Designing a minibinder against an IS4-like transposase domain

The target is a protein from the archaeal family Sulfolobaceae that contains an IS4-like transposase domain, and the sequence used here may be just one domain of it. The site is a largely hydrophobic surface where the target's N-terminal strand lies beside a helix and a loop.

Target sequence: MLLLAFVTQVNGMTKDEVVKALVEQVVAMGFKVRLMTLDAGFYTIDVLNFVSQFKYVIAVPVGDVKVYEEFDGEYETNSKRHRRDEQVKFRLLVYSKEKVRRKKRTLVYFARATNLDLPKGRC

Starting binder, 85 residues: QEPPPIDRRVQRDKSGITSAVAADVEDAAHREAVLDNLERRAREQSRPFRAYLRRNYDEVVRGARRSFDDDELRRFLRFVRRVLA

In silico complex, binder last:
């Protein structure tokens, strides 16, 4: 794939501002954004609000919260909090893989936020 | 079945991190626009882009070889050499 655009995050720049700057460059060159794939560093409310106008897949960090089981369903942010000013809905996918390390088998969980309507294995 | 909470913290002050977009490009007018944009962006943020190119050199050059014609590739490789100098 050919490098099209880049943005170096400067002091005070938020992740949604980075995504907006990349999209602006890409669109100004005449490209159409069909699908965005973003790493977990972009899993923020402001990014989710911006990218919802496109198809997207964003990695969701699972390291801070213990994940108990696989999941595929609608998730709404802040639905269990008292603040209501910014809510985002998306399809949350949680899946597991076995890892073998030092002859030990463990389950490792992965999570994705998406608005794709495809089977979990294709996201 | 409790999904992980979304992090509402603003991810700021990670200065020097470069984010990039890559795609397959077939149209010559789009390829020229890409070259113009990369040269402009490198003038604006030369040092962090240099670091990005060093880390990702093989992938970036491979993409250029697959996408650019001979004249475009010569322009691109000259630009890369200037950035890495």
């Amino acid at each position: 794939m050919l490098l099209l655009a880049f943005v170096t995050q400067v002091n005070g720049m938020t992740k949604d501002e980075v995504v907006k700057a990349l999209v602006e460059q890409v669109v100004a060159m005449g490209f159409k954004v069909r699908l965005m794939t973003l790493d977990a560093g972009f899993y923020t409310i402001d990014v989710l609000n911006f990218v919802s106008q496109f198809k997207y897949v964003i990695a969701v960090p699972v390291g801070d919260v213990k994940v108990y089981e696989e999941f595929d369903g609608e998730y709404e942010t802040n639905s269990k909090r008292h603040r209501r000013d910014e809510q985002v809905k998306f399809r949350l996918l949680v899946y597991s893989k076995e890892k073998v390390r030092r002859k030990k088998r463990t389950l490792v969980y992965f999570a994705r936020a998406t608005n794709l309507d495809l089977p979990k294995g294709r996201c | 079945q409790e999904p992980p909470p979304i992090d509402r913290r603003v991810q700021r002050d990670k200065s020097g991190i470069t984010s990039a977009v890559a795609a397959d490009v077939e149209d010559a007018a789009h390829r020229e626009a890409v070259l113009d944009n990369l040269e402009r962006r490198a003038r604006e943020q030369s040092r962090p882009f240099r670091a990005y190119l060093r880390r990702n050199y093989d992938e970036v050059v491979r993409g250029a070889r697959r996408s650019f014609d001979d004249d475009e590739l010569r322009r691109f490789l000259r630009f890369v050499r200037r950035v890495l100098a």

All structures here are computed, and every effect on binding is a judgment drawn from a predicted interface, with nothing measured. Each design makes one mutation in the template, the best binder so far, and is compared with it.

Problem 1. Leu38, in the binder's first helix, packs against target Leu3, Leu4 and Phe6. What does L38F do?

Solution. The design is predicted to bind worse. Phenylalanine makes no steady target contact, and the pose shifts. The ring is hydrophobic but probably too bulky for the space leucine fills.

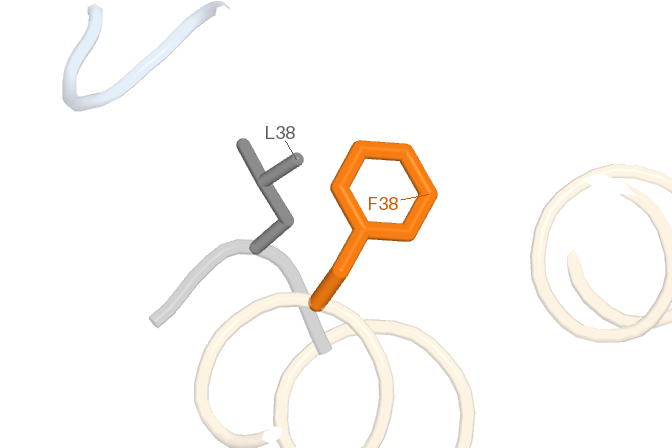
L38F, with the old binder laid onto the new pose, the old side chain gray and the new one orange; target residues, blue in these close-ups, are too distant to be drawn here. Throughout, dashed lines are the polar contacts of just the one model drawn; the discussion ignores those that don't recur across predictions.

Problem 2. Gln11, in the binder's first strand, has a backbone hydrogen bond with target Gln9. How does Q11R fare?

Solution. Predicted binding is about the same, so the template stays. Arginine has no steady target contact, which suggests that the lost bond contributes little.

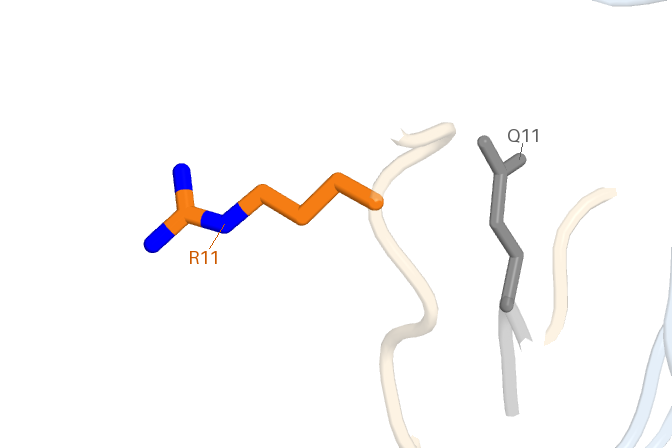
Q11R, with the old binder laid onto the new pose and no target residue near enough to draw.

Problem 3. Val21, in the binder's second strand, pairs its backbone with target Leu4 and Ala5 and packs against target Leu22 and Val26. What follows from V21E?

Solution. The design is predicted to bind far worse, and the model cannot place it with confidence. Burying a carboxylate among hydrophobic side chains is likely too costly.

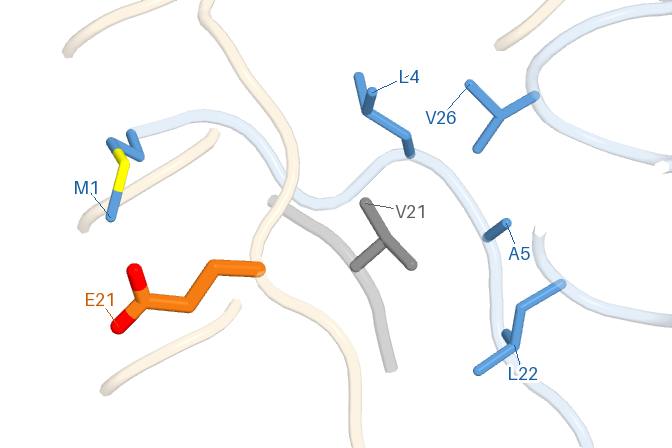
V21E laid onto the template's pose, with target Leu4, Ala5, Leu22 and Val26.

Problem 4. Thr18, in the binder's second strand, touches target Phe6 and hydrogen-bonds to target Thr8. What is the effect of T18V?

Solution. This design is predicted to bind better and becomes the template. The pose shifts, and the new valine pairs its backbone with target Val7 while packing against the target's Val18, Leu22 and Phe42. The binder's first strand also gains backbone bonds to target Leu35 and Thr37. Swapping a hydroxyl for a methyl keeps the branched shape that strands favor and probably suits these nonpolar neighbors.

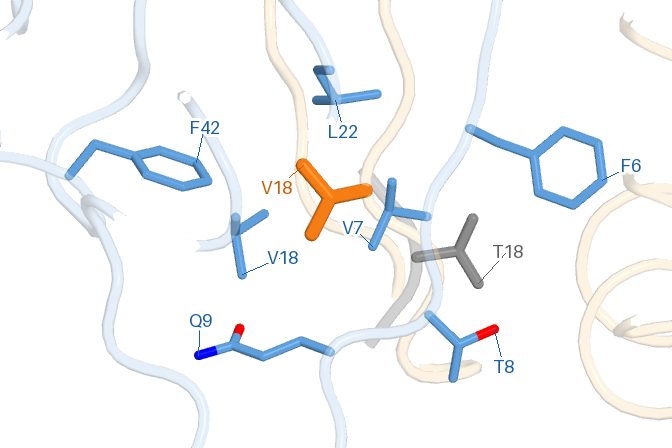
T18V, with the target's Phe6, Val7, Thr8, Val18, Leu22 and Phe42.

Problem 5. Phe68, in a binder loop, rests on target Leu2. What happens with F68E?

Solution. Far worse binding is predicted, with no reliable placement on the target. A charged side chain is presumably a poor cover for the leucine, and the ring may also support the binder's own fold.

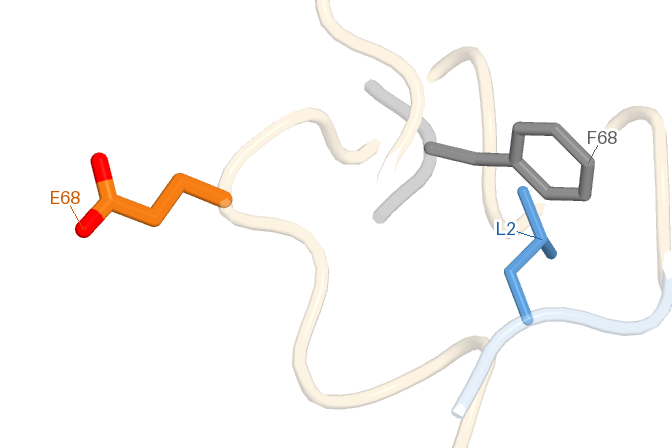
F68E laid onto the template's pose, beside target Leu2.

Problem 6. Binder Leu38 still lies against target Leu3, Leu4 and Phe6. How does L38N compare?

Solution. It is predicted to bind far worse, and its pose is uncertain. Asparagine is close to leucine in shape, but its polar amide likely pays a penalty in this greasy spot.

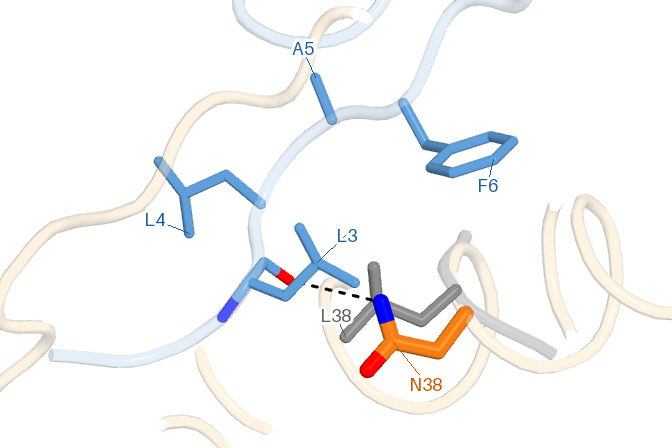
L38N, with target Leu3, Leu4, Ala5 and Phe6.

Problem 7. Ile17, in the loop between the binder's strands, packs against target Phe6 and Thr8. What does I17V change?

Solution. The prediction is worse binding. Valine pairs its backbone with target Gln9 but loses the packing. The pose shifts, and binder Arg8 loses its backbone bonds to target Leu35 and Thr37. Isoleucine's extra carbon may help hold this arrangement.

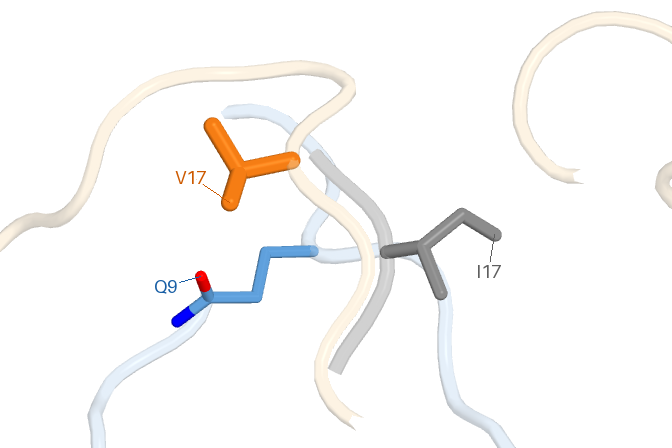
I17V, with the old binder laid onto the new pose, near target Gln9.

Problem 8. Asn37, in the binder's first helix, hydrogen-bonds to the backbone of target Leu4 and to target Gln25, and touches target Met29. What comes of N37R?

Solution. The design is predicted to bind far worse, and no dependable pose emerges. A short amide can both donate and accept hydrogen bonds in a tight space, which the long, charged arginine probably cannot imitate.

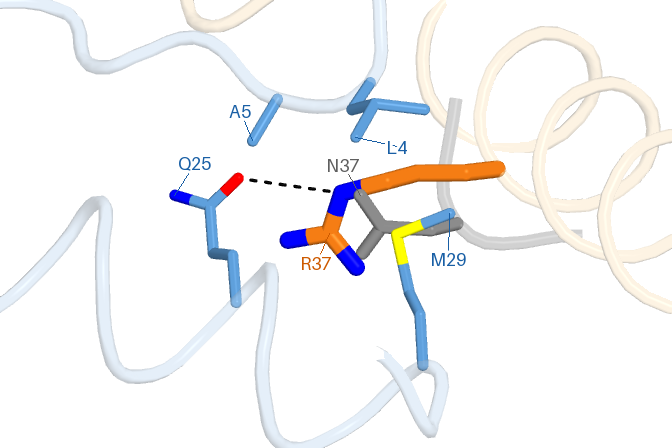
N37R, with target Leu4, Ala5, Gln25 and Met29.

Problem 9. Ala20, in the binder's second strand, pairs its backbone with target Leu4 and Ala5. How does A20R do?

Solution. Predicted binding is worse. Arginine lies against target Leu3 and Phe6, the backbone pairing at this position goes, and binder Arg8 loses its bond to target Leu35. The strands seem to rearrange, although the contacts do not show that size or charge is to blame.

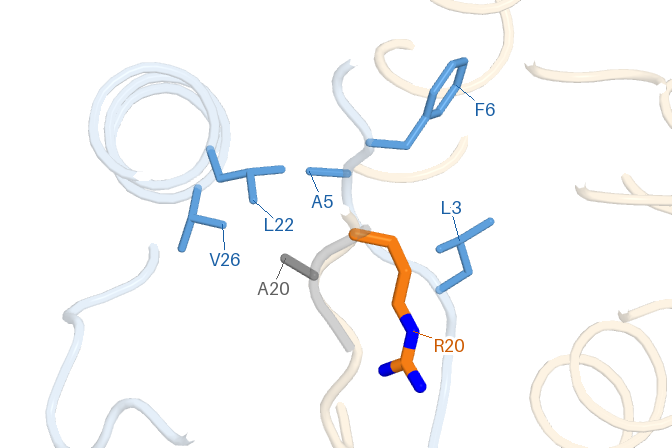
A20R, with target Leu3, Ala5, Phe6, Leu22 and Val26.

Problem 10. Ala23, in the binder's second strand, only grazes target Met1. What does A23L bring?

Solution. The design is predicted to bind worse. Leucine makes the same faint contact, so the contacts leave the decline unexplained.

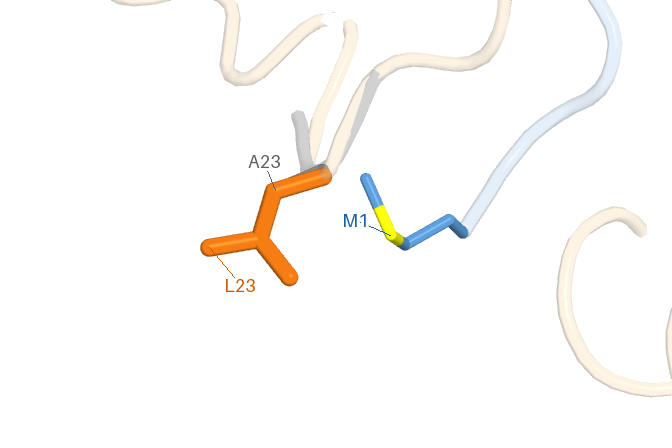
A23L, beside target Met1.

Problem 11. Binder Leu38 spans target Leu3, Leu4 and Phe6. What is the result of L38V?

Solution. Much worse binding is predicted. Of those target residues, valine reaches only Leu3, and it is also less at home in a helix. Taken with the phenylalanine and asparagine designs, this suggests that the position needs leucine's size and shape as well as its hydrophobicity.

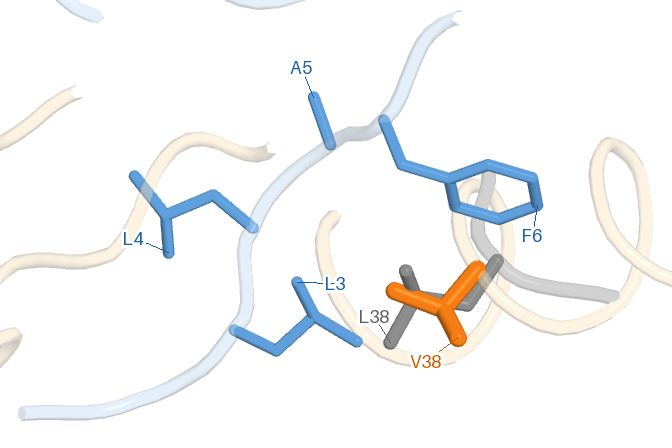
L38V, with target Leu3, Leu4, Ala5 and Phe6.

Problem 12. Val25, in the loop after the binder's second strand, packs against target Leu2 and Phe31. How does V25T fare?

Solution. It is predicted to bind far worse. Threonine only brushes target Leu2, and binder Val34 loses its contact with target Leu4. The shape hardly changes, so the likely cause is a hydroxyl entering a hydrophobic cluster, the reverse of T18V.

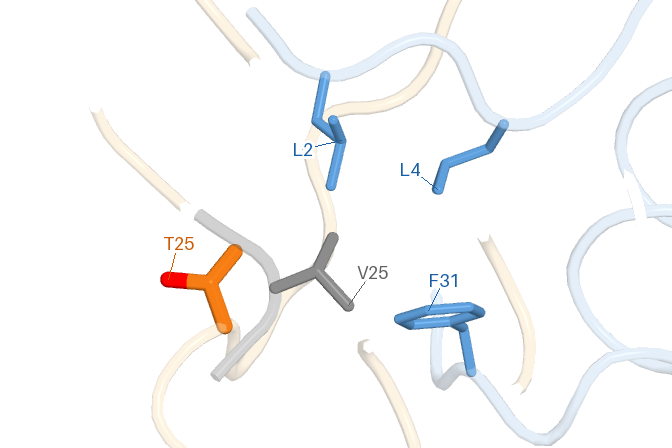
V25T, with target Leu2, Leu4 and Phe31.

Problem 13. Val10, in the binder's first strand, packs against target Leu22, Leu38 and Phe42 and pairs its backbone with target Thr37. What does V10D do?

Solution. Worse binding is the prediction. Aspartate holds no steady contact, and binder Arg8 loses its backbone bond to target Leu35. A charged residue that forms strands poorly probably loosens both packing and pairing.

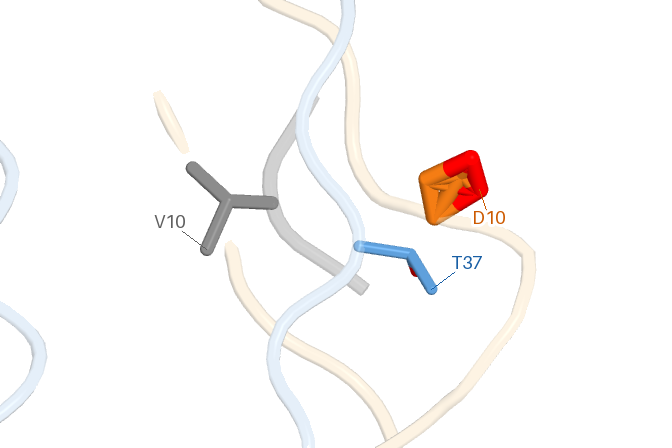
V10D, with the old binder laid onto the new pose, near target Thr37.

Problem 14. Phe49, in the binder's second helix, packs against target Leu3 and Phe6. What follows from F49H?

Solution. The design is predicted to bind far worse. Histidine still touches target Phe6 and adds a hydrogen bond to target Thr8, but loses target Leu3. The new bond apparently cannot make up for a smaller, more polar ring.

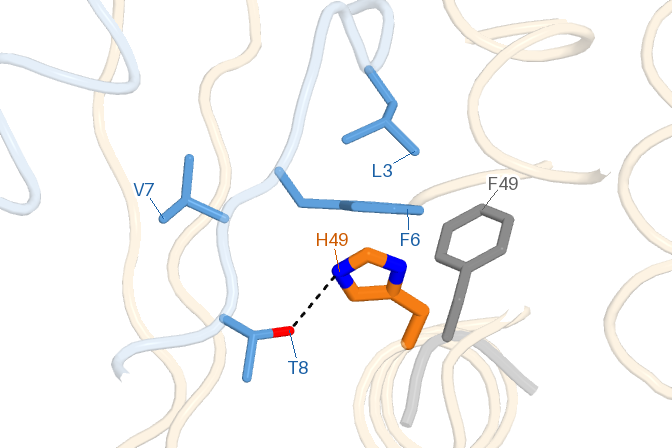
F49H, with target Leu3, Phe6, Val7 and Thr8.

Problem 15. Arg8, in the binder's first strand, lies against target Leu4 and Phe31 and pairs its backbone with target Leu35 and Thr37. What is the effect of R8I?

Solution. Far better binding is predicted, and this design becomes the template, carrying T18V with it. Isoleucine keeps the pairing and packs against target Val33 and Met36. Binder Ile6 gains backbone bonds to target Lys32 and Arg34, and binder Val10 gains contact with target Met36. Replacing a charge with a hydrophobic, strand-favoring side chain probably lets more of the strand settle against the target.

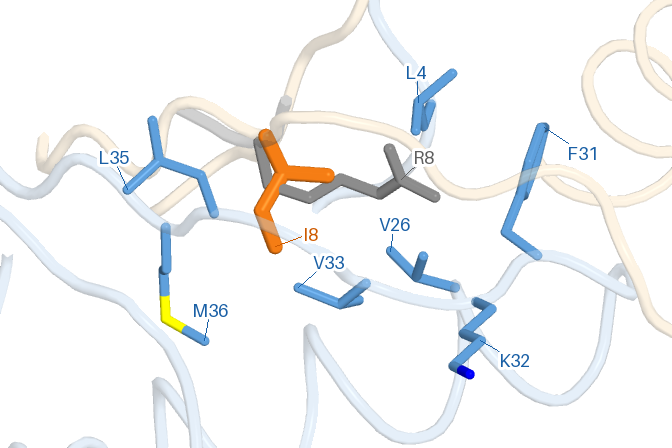
R8I, with target Leu4, Phe31, Val33, Leu35 and Met36.

Problem 16. Binder Ala20 now makes only light contact with target Leu3, Ala5, Phe6 and Leu22. How does A20K compare?

Solution. Predicted binding is essentially unchanged, and the template stays. Lysine rests on target Leu3, perhaps through its hydrocarbon stem. Arginine was tried on an earlier template, so the different outcomes could reflect either the side chain or its setting.

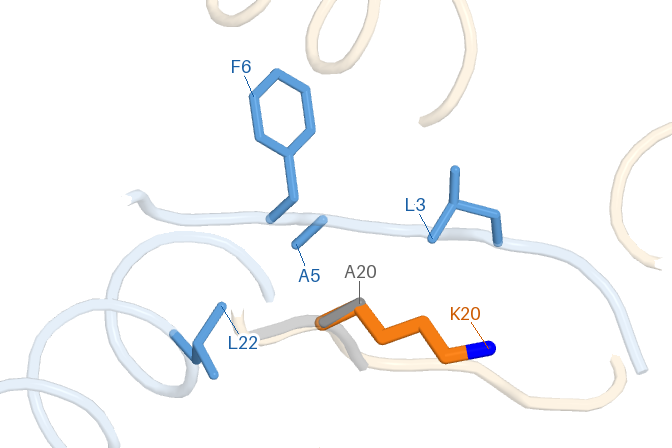
A20K, with target Leu3, Ala5, Phe6 and Leu22.

Problem 17. Gly63, in the binder's second helix, is just within reach of target Met1 and Leu2. What happens with G63M?

Solution. The design is predicted to bind about as well as the template and is not kept. Methionine packs against target Met1, but contact with a probably mobile chain end may be worth little.

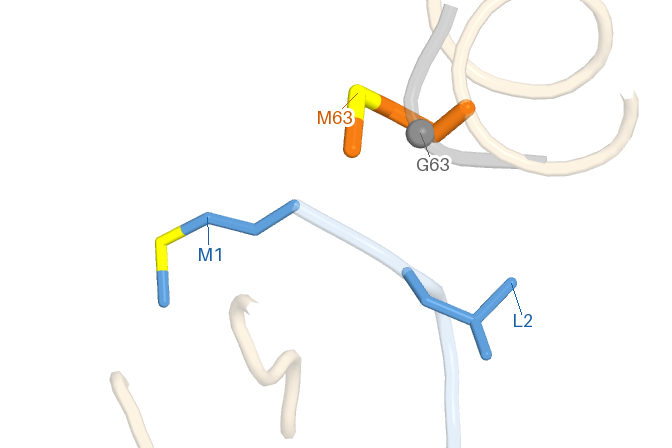
G63M, with target Met1 and Leu2.

Problem 18. Binder Ala23 now pairs its backbone with target Leu2 and touches target Leu4. What does A23Y change?

Solution. The prediction shows no real difference, so the template stays. Tyrosine only skims target Met1, while contacts elsewhere are both gained and lost. Like leucine before it, the larger side chain seems to find no pocket to fill.

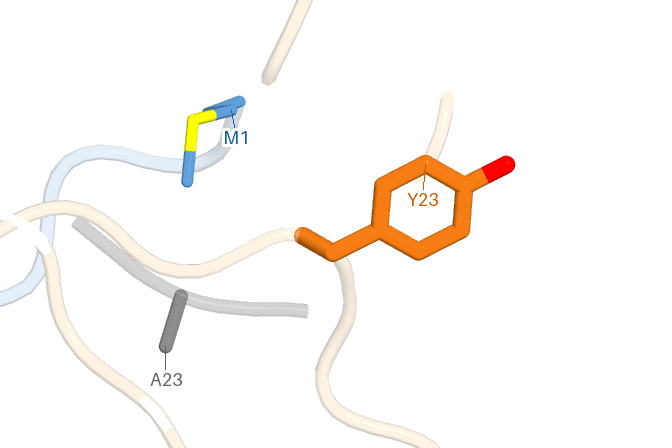
A23Y, with the old binder laid onto the new pose, near target Met1.

The best design overall carries T18V and R8I. It is predicted to bind far better than the starting binder, and its interface is modelled with confidence.

Final sequence: QEPPPIDIRVQRDKSGIVSAVAADVEDAAHREAVLDNLERRAREQSRPFRAYLRRNYDEVVRGARRSFDDDELRRFLRFVRRVLA

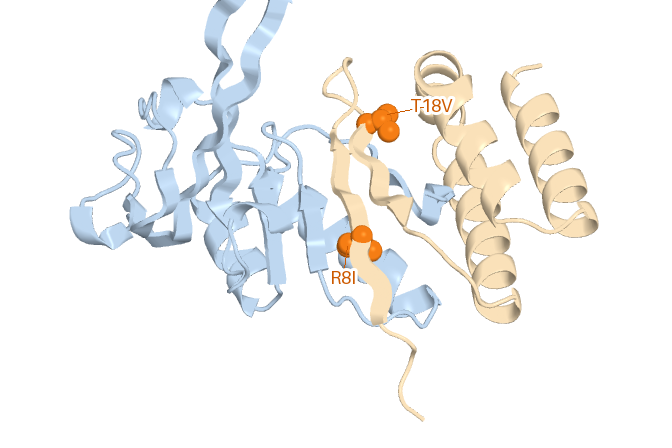
The whole final complex, with the target pale blue, the binder pale orange and the side chains that differ from the start as orange spheres.

The predictions favor a binder that pairs with two target strands. Binder residues 6 to 10 run along target Lys32 to Asp39, and binder residues 17 to 23 along target Leu2 to Gln9. Branched hydrophobic side chains suit these binder strands: Ile8 against target Val33 and Met36, Val10 against target Met36, Leu38 and Phe42, Val18 against target Phe6 in the final pose, and Val21 against target Leu22 and Val26. In the loop between them, isoleucine is preferred to valine at position 17.

Around the strands, the predictions favor keeping binder Leu38 on target Leu3 and Leu4, binder Phe49 on target Leu3 and Phe6, and binder Val25 and Phe68 on target Leu2. Binder Asn37 is the polar residue to preserve, with its hydrogen bonds to target Leu4 and Gln25.

They disfavor charges or polar groups at the hydrophobic positions, a larger or smaller side chain at binder position 38, and arginine at 37. The longer side chains tried at binder positions 11, 20, 23 and 63 bring no predicted gain.